User: A phenylalanine on one of the target's strands, near an aspartate-bearing loop, marks the site I want to understand. The target is an AbrB/MazE/SpoVT family DNA-binding domain-containing protein from Salipaludibacillus agaradhaerens, and the binder is an antibody Fv.

Target: MENAHHLTLINTHLTCTFSRHQTVRLPYELRKKLPFLQRESVSVIFGDNQHEIKIVRPGPESYHNEMSVNKNGTIRIPSEIKKFMSIKEGDVLSIFLFHNHEGLVLYRC

Starting design: VH: EVQLVESGGGLVQPGGSLRLSCAASGFTIYEHAMHWVRQAPGKGLEWVASINTGEGSTSYADSVKGRFTISADTSKNTAYLQMNSLRAEDTAVYYCARGSYRGFWRAIDYWGQGTLVTVSS VL: DIQMTQSPSSLSASVGDRVTITCRASQSIFNGFAWYQQKPGKAPKLLIYSASSLESGVPSRFSGSRSGTDFTLTISSLQPEDFATYYCQQNSPMFPGRLTFGQGTKVEIK

Predicted structure:
Amino acid sequence: MENAHHLTLINTHLTCTFSRHQTVRLPYELRKKLPFLQRESVSVIFGDNQHEIKIVRPGPESYHNEMSVNKNGTIRIPSEIKKFMSIKEGDVLSIFLFHNHEGLVLYRC
Amino acid sequence: EVQLVESGGGLVQPGGSLRLSCAASGFTIYEHAMHWVRQAPGKGLEWVASINTGEGSTSYADSVKGRFTISADTSKNTAYLQMNSLRAEDTAVYYCARGSYRGFWRAIDYWGQGTLVTVSS
Amino acid sequence: DIQMTQSPSSLSASVGDRVTITCRASQSIFNGFAWYQQKPGKAPKLLIYSASSLESGVPSRFSGSRSGTDFTLTISSLQPEDFATYYCQQNSPMFPGRLTFGQGTKVEIK
């Protein structure tokens, strides 16, 4: 199964769109329920395949991948990830949730 | 301080089973990918299996698929490798390893001391 | 599938020598690449991550570089503690669920 990884996660049935400013905005419904998104920066890293971005709680080695979560839920996507995945303005990303609720996967078809 | 301590290795006959344990301290395994990597005597490193308990995912090398099962017990902060239908070519030192990120890329930043599994008649 | 081919398989060198080890990926992996050092009887240790970045605590005589799918580990002035086996490893999302090691390069005293 090519896309088995995200199929093992919780499908939120929510999406976000990649903006011209290289950002995504996470839906309020999701942000208010997930503590790691409310007060902290997050780590934005490669997922398990070339169609996925992970957004997780920062670890001790969060050098280049730590991004602020703005008050309106906006997170910048590092240029390295944008280039690797060839994400463009207007691309829609489906949102999946880790079972422990401590991370997200953004999936681009 | 991060530590990984493997146990459960030993001598077993072909067709037998063993269960390896990797007790972690200094971090929560629920927040990291955990790997098993083996090394046959005098040979190179071979990846065996990975688990990410927080995400709910596992993966296996083709050479062990269907015979080995990786699992974790987050309440004990311990990863496991159940090895069934063992063969002589499974003889190796088995390392537990922690996955982490350096920037956007993945790396193995900590390794255990290894536990020896010997499969022979 | 992705293959990581190290060269040479072994080499003999003297203290103070410049040592170069190469690893070729069979397909593009970008910077999803690391170097590990393993001394006899010990577990491996991370040296270089993201192809060229030095892990904390690793001496500056070690360096890594990438040109396309060719990766190089250089030890600028070999020290007695550097006699070990070196492994390259791909960890790129291009090959999901896989960790692929090269076969290793043993660095021995001449």
């Amino acid at each position: 199964m090519e896309n088995a990884h995200h199929l093992t996660l919780i499908n939120t049935h929510l999406t976000c769109t990649f903006s011209r400013h290289q950002t995504v905005r996470l839906p309020y419904e999701l942000r208010k329920k997930l503590p790691f998104l409310q007060r902290e920066s997050v780590s934005v890293i490669f997922g398990d395949n070339q169609h996925e971005i992970k957004i997780v709680r920062p670890g001790p080695e969060s050098y280049h991948n730590e991004m602020s979560v703005n008050k309106n839920g906006t997170i910048r996507i590092p240029s390295e990830i944008k280039k690797f995945m060839s994400i463009k303005e207007g691309d829609v990303l489906s949102i999946f949730l880790f079972h422990n609720h401590e991370g997200l996967v953004l999936y681009r078809c | 301080e991060v530590q990984l301590v493997e146990s459960g290795g030993g001598l077993v006959q072909p067709g037998g089973s063993l269960r390896l344990s990797c007790a972690a301290s200094g971090f929560t395994i629920y927040e990291h990918a955990m790997h098993w990597v083996r090394q046959a005597p005098g040979k190179g490193l071979e990846w065996v299996a990975s688990i990410n308990t927080g995400e709910g995912s596992t993966s296996y090398a083709d050479s062990v698929k269907g015979r080995f099962t990786i699992s974790a017990d987050t309440s004990k902060n311990t990863a496991y490798l159940q090895m069934n239908s063992l063969r002589a070519e499974d003889t190796a030192v088995y390392y537990c390893a922690r996955g982490s990120y350096r920037g956007f890329w993945r790396a193995i930043d900590y390794w255990g001391q290894g536990t020896l599994v010997t499969v022979s008649s | 599938d992705i293959q990581m081919t190290q060269s040479p398989s072994s080499l003999s060198a003297s203290v103070g020598d410049r040592v170069t080890i190469t690893c070729r990926a069979s397909q593009s992996i970008f910077n999803g690449f690391a170097w590990y050092q393993q001394k006899p009887g010990k577990a491996p240790k991370l040296l270089i991550y993201s192809a060229s970045s030095l892990e904390s605590g690793v001496p500056s005589r070690f360096s890594g570089s990438r040109s396309g799918t060719d990766f190089t580990l250089t030890i600028s002035s070999l020290q007695p503690e550097d006699f070990a086996t070196y492994y390259c490893q791909q960890n790129s999302p291009m090959f999901p669920g896989r960790l692929t090691f090269g076969q290793g390069t043993k660095v021995e005293i001449k």

Expert: That residue is Phe46. Target residues carry no prefix, while H: and L: mark the antibody's heavy and light chains, each numbered sequentially. All structures and outcomes here are computed, with no binding measurements behind them.

User: The first round is H:Trp105→Ser, in CDR-H3. What happens?

Expert: It ranks lower than the start and is dropped. A large aromatic side chain becomes small and polar, but neither design is placed reliably on the target, so contacts cannot explain the result.

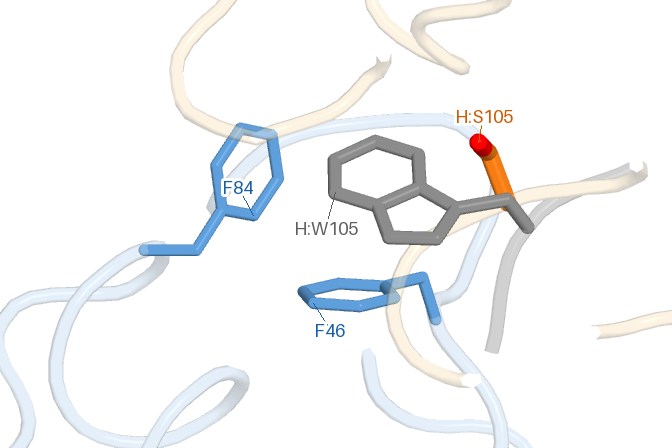
H:Trp105→Ser near Phe46 and Phe84, with the old side chain in gray, the new one in orange and target residues in blue. Only one of the repeated predictions is pictured each time, with dashes for its possible hydrogen bonds; the description keeps to bonds found in a majority of the models.

User: And H:Gly56→Val, in CDR-H2?

Expert: This ranks higher and becomes the best design so far. The antibody now has a credible placement, though the valine only grazes Thr8, too little to explain the gain.

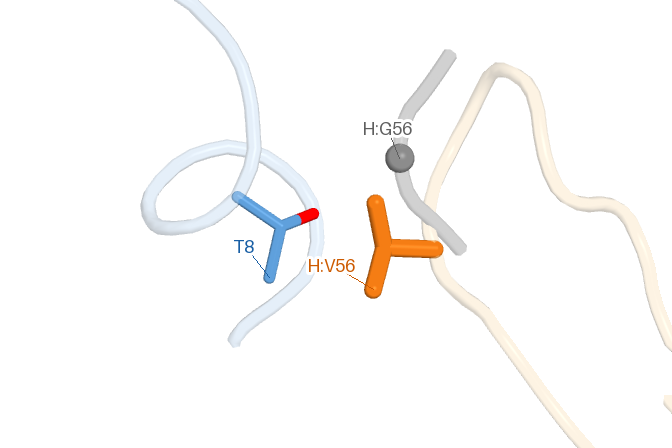
H:Gly56→Val beside the target's Thr8.

User: What about L:Phe95→Lys, in CDR-L3?

Expert: It is predicted to diminish binding sharply and is set aside. The placement becomes uncertain for no evident reason, since the phenylalanine has no lasting target contact to lose.

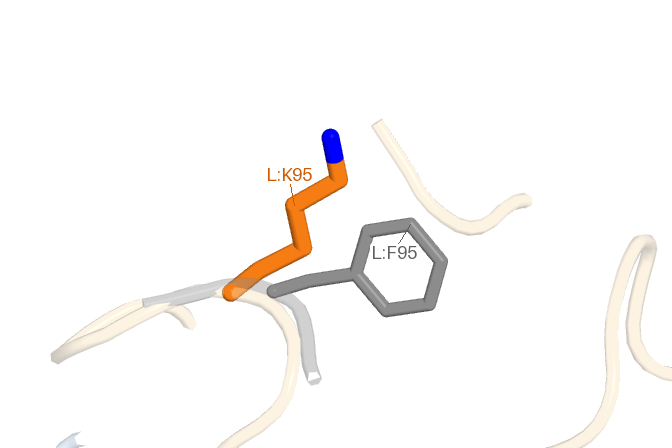
L:Phe95→Lys, with no target residue near enough to draw.

User: How does H:Tyr30→Asp + H:Gly103→Ile + L:Met94→Gly fare?

Expert: It ranks far lower. Beforehand, H:Tyr30 in CDR-H1 brushes Asn100, the H:Gly103 backbone in CDR-H3 hydrogen-bonds to Asn65, and L:Met94 in CDR-L3 rests against Gln50 and Phe84. Afterward there is no dependable placement, and the blame cannot be pinned on one swap.

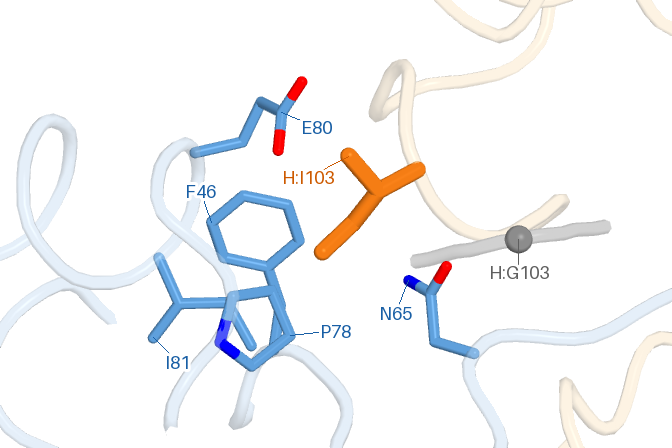
H:Gly103→Ile among Phe46, Asn65, Pro78, Glu80 and Ile81.

User: And H:Glu31→Arg + H:His32→Tyr + H:Gly54→Phe?

Expert: Together they are predicted to boost binding, and all three carry forward. In CDR-H1, H:Arg31 trades the glutamate's salt bridge with Arg57 for a hydrogen bond to that residue's backbone, bringing two positive charges close. H:Tyr32 leans on Glu61, which the histidine hardly reaches.

In CDR-H2, where the glycine has no regular partner, H:Phe54 lies against Phe98, Asn100 and Glu102, its backbone hydrogen-bonding to Asn100. Elsewhere, H:Tyr30 and H:Arg106 gain hydrogen bonds, while H:Glu55 leaves His5. The added aromatic packing may outweigh the lost salt bridge, but this round isolates no swap.

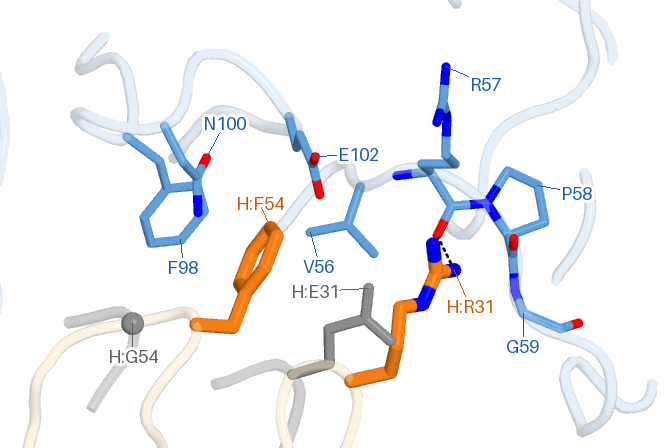
H:Glu31→Arg + H:Gly54→Phe, with target residues including Arg57, Phe98, Asn100 and Glu102.

User: What does H:Arg106→Lys do in CDR-H3?

Expert: The ranking is essentially unchanged, so arginine stays. Both side chains form a salt bridge with Asp48 and sit near the like-charged Lys54. Lysine loses the hydrogen bond to the Gly47 backbone, perhaps offset by a new one from H:Tyr32 to Glu61.

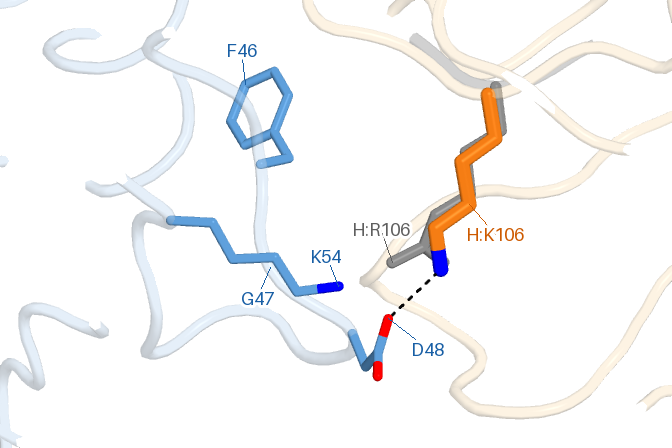
H:Arg106→Lys near Phe46, Gly47, Asp48 and Lys54.

User: And H:Gly103→Ala alone?

Expert: Predicted binding diminishes greatly. The glycine's backbone hydrogen-bonds to the Tyr63 backbone and to Asn65, whereas the alanine variant has no settled placement. Such a close approach may leave no room for a side chain, which also fits the round containing isoleucine here.

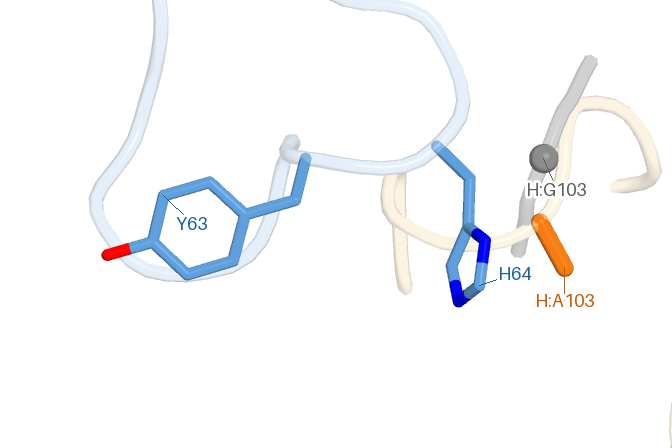
H:Gly103→Ala beside Tyr63 and His64.

User: Next door, what about H:Arg102→Gly?

Expert: That ranks far lower. The arginine lies against Tyr63, and without it the antibody's position is doubtful. Glycine probably both removes that packing and loosens the loop.

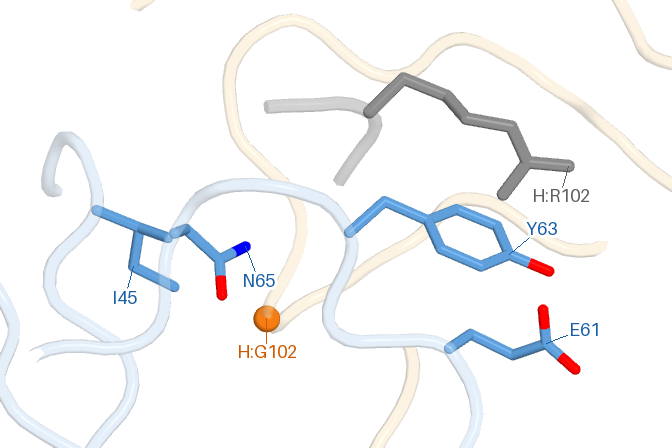
H:Arg102→Gly overlaid on the earlier design's pose, with Ile45, Glu61, Tyr63 and Asn65.

User: And H:Tyr101→Met, in the same loop?

Expert: The variant ranks much lower, so tyrosine stays. Its ring meets Ile45 and its hydroxyl bonds to the Phe46 backbone. Methionine offers neither ring nor hydroxyl, which may be why no convincing complex emerges.

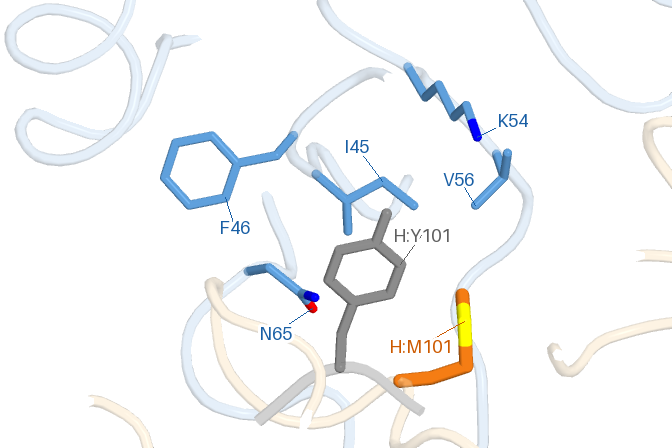
H:Tyr101→Met among Ile45, Phe46, Lys54, Val56 and Asn65.

User: What comes of L:Pro96→Gly, in CDR-L3?

Expert: It ranks higher, giving a new best design so far. Proline presses on Asn49, while glycine merely skims Asp48. H:Arg31 gains packing against Pro60, but H:Phe54 loses its packing against Asn100, and H:Arg106 its bonds to Gly47 and Asp48. These contacts do not explain the gain, though a more flexible loop might.

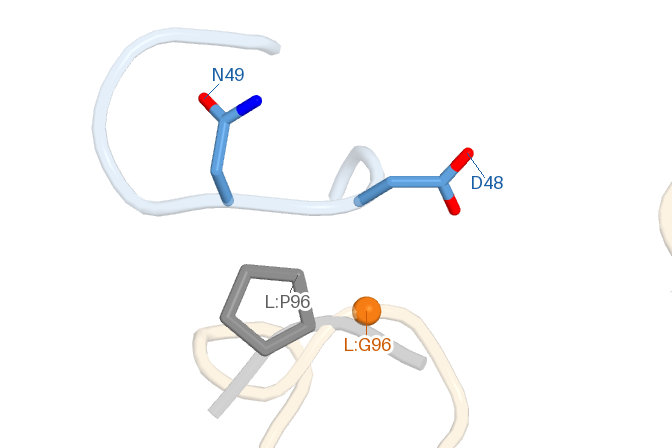
L:Pro96→Gly beside Asp48 and Asn49.

User: How about H:Phe54→Val?

Expert: This is predicted to diminish binding steeply. Phenylalanine spans the target's Val56, Phe98 and Glu102, with a backbone hydrogen bond to Asn100, and valine keeps only Phe98. A new salt bridge from H:Arg102 to Glu61 does not compensate, suggesting that this patch needs the ring's reach.

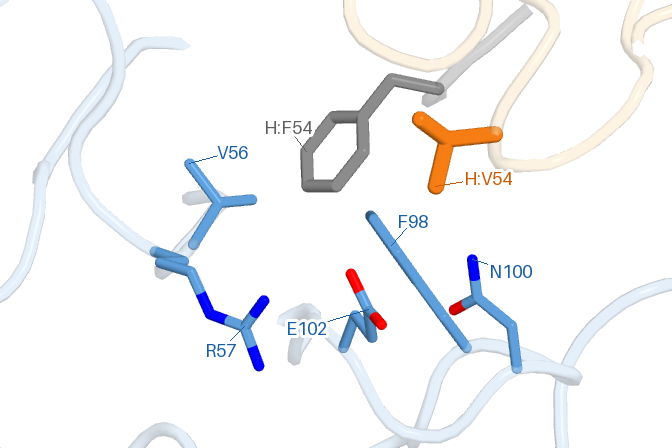
H:Phe54→Val facing the target's Val56, Arg57, Phe98, Asn100 and Glu102.

User: And H:Tyr32→Arg?

Expert: It ranks lower and is not kept. Tyrosine covers Pro60 and Glu61. Arginine stays on Glu61 and adds a salt bridge, but both it and H:Arg31 lose their packing against Pro60. A ring against the proline seems worth more than the charge pair.

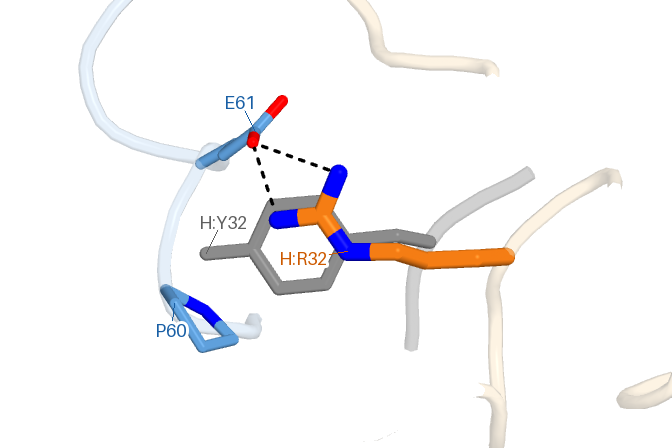
H:Tyr32→Arg beside Pro60 and Glu61.

User: What about H:Val56→Gly + L:Ser53→Asn + L:Phe95→Lys?

Expert: The trio ranks higher and carries forward. None of the outgoing residues holds a consistent contact. Now H:Gly56 grazes Thr8, L:Lys95 brushes Asp48, and L:Asn53 in CDR-L2 remains unengaged.

Nearby, L:Pro93 and L:Gly96 gain backbone-to-backbone hydrogen bonds with Asn49 and Asp48 respectively, and H:Glu55 settles against Lys54. A reseated CDR-L3 may be the reason, though no single swap earns the credit. The round reverses an earlier winner and includes an earlier loser, so context appears to matter.

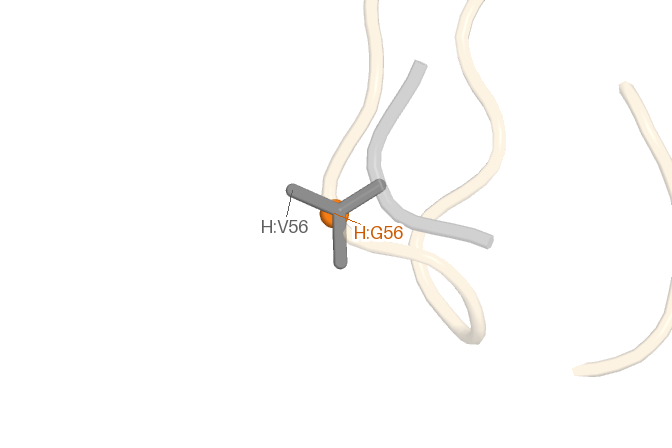
H:Val56→Gly, with no target residue within drawing range.

User: What does H:Arg106→Lys do on this background?

Expert: Here it is predicted to boost binding, and it is kept. The arginine by now has no stable partner, and lysine only just reaches Asp48. The larger shift is in CDR-H2: H:Glu55 moves its packing from Lys54 to Leu7, H:Ser57 joins it, and H:Thr58 pairs backbones with His6. The benefit therefore looks indirect.

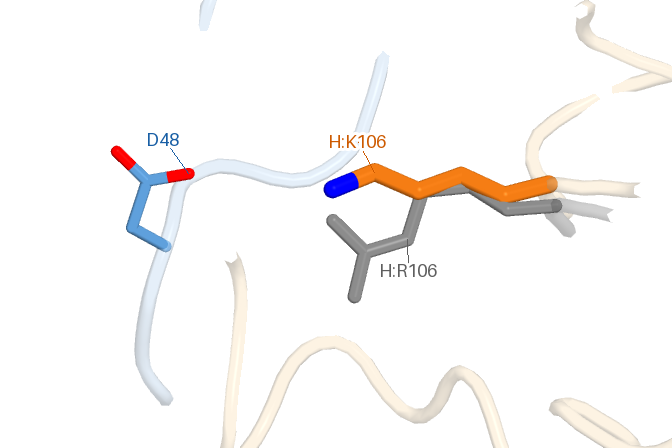
H:Arg106→Lys near Asp48.

User: And H:Tyr30→Asn + H:Phe104→Arg + H:Trp105→Val?

Expert: That combination ranks far lower, with no trustworthy placement. In the best design so far, H:Tyr30 hydrogen-bonds to Asn100, H:Phe104 nestles among Phe46, Asn65, Pro78, Glu80 and Ile81, and H:Trp105 also meets Phe46. Stripping two rings from this largely nonpolar patch is a plausible cause, but the swaps are not separated.

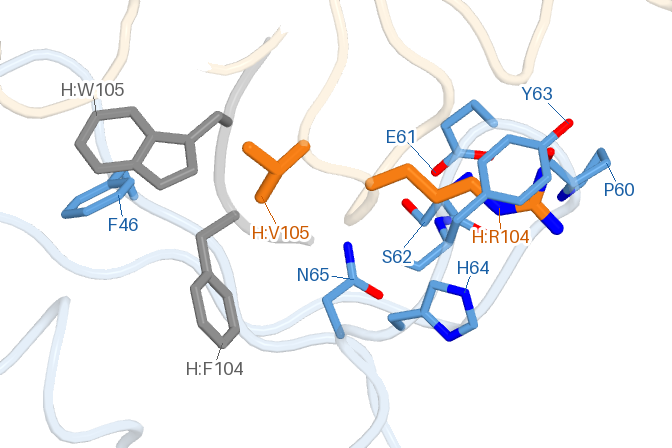
H:Phe104→Arg + H:Trp105→Val overlaid on the earlier design's pose, with Phe46 and the stretch from Pro60 to Asn65.

User: How does H:Trp105→Tyr compare?

Expert: It ranks lower, so tryptophan stays. Tyrosine keeps the Phe46 contact and adds a hydrogen bond to Glu80, but H:Arg31 loses its packing against Pro60, and H:Glu55 and H:Ser57 leave Leu7. Since serine also loses here, the larger ring may help seat the whole antibody.

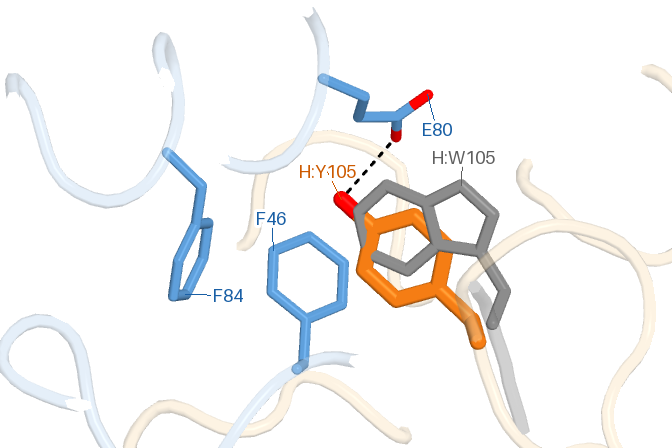
H:Trp105→Tyr near Phe46, Glu80 and Phe84.

User: Which design is best overall?

Expert: It is the one carrying H:Glu31→Arg + H:His32→Tyr + H:Gly54→Phe + H:Arg106→Lys + L:Ser53→Asn + L:Phe95→Lys + L:Pro96→Gly. It ranks far higher than the start, and its interface is predicted with confidence.

Final design: VH: EVQLVESGGGLVQPGGSLRLSCAASGFTIYRYAMHWVRQAPGKGLEWVASINTFEGSTSYADSVKGRFTISADTSKNTAYLQMNSLRAEDTAVYYCARGSYRGFWKAIDYWGQGTLVTVSS VL: DIQMTQSPSSLSASVGDRVTITCRASQSIFNGFAWYQQKPGKAPKLLIYSASNLESGVPSRFSGSRSGTDFTLTISSLQPEDFATYYCQQNSPMKGGRLTFGQGTKVEIK

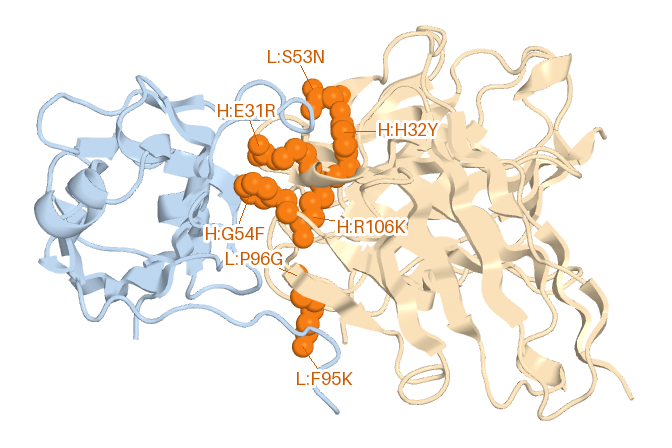
The whole final complex, with the target in pale blue, the binder in pale orange and side chains that differ from the start as orange spheres.

User: So what does this target want from a binder?

Expert: The predictions favor a CDR-H3 that pairs its backbone with Glu61 and Tyr63 and sets large rings against Phe46. That means aromatic H:Tyr101 on Ile45, long H:Arg102 on Tyr63, no side chain at H:Gly103, and H:Phe104 and H:Trp105 on Phe46 itself.

Around that core, they favor rings at H:Phe54, reaching Val56 and Phe98, and at H:Tyr32, covering Pro60 and Glu61. They also prefer the flexible L:Gly96 to proline. In the best design, CDR-L3 pairs backbones with Asp48 and Asn49 and sets nonpolar L:Pro93 and L:Met94 against Phe84, while CDR-H2 and the adjoining framework follow the target from Asn3 to Leu7.

They disfavor shrinking or replacing the key rings, adding bulk at H:Gly103, and giving up packing for an extra salt bridge or hydrogen bond. Fringe residues such as H:Lys106 and L:Lys95 appear to depend on their surroundings, so they need judging afresh as the design changes.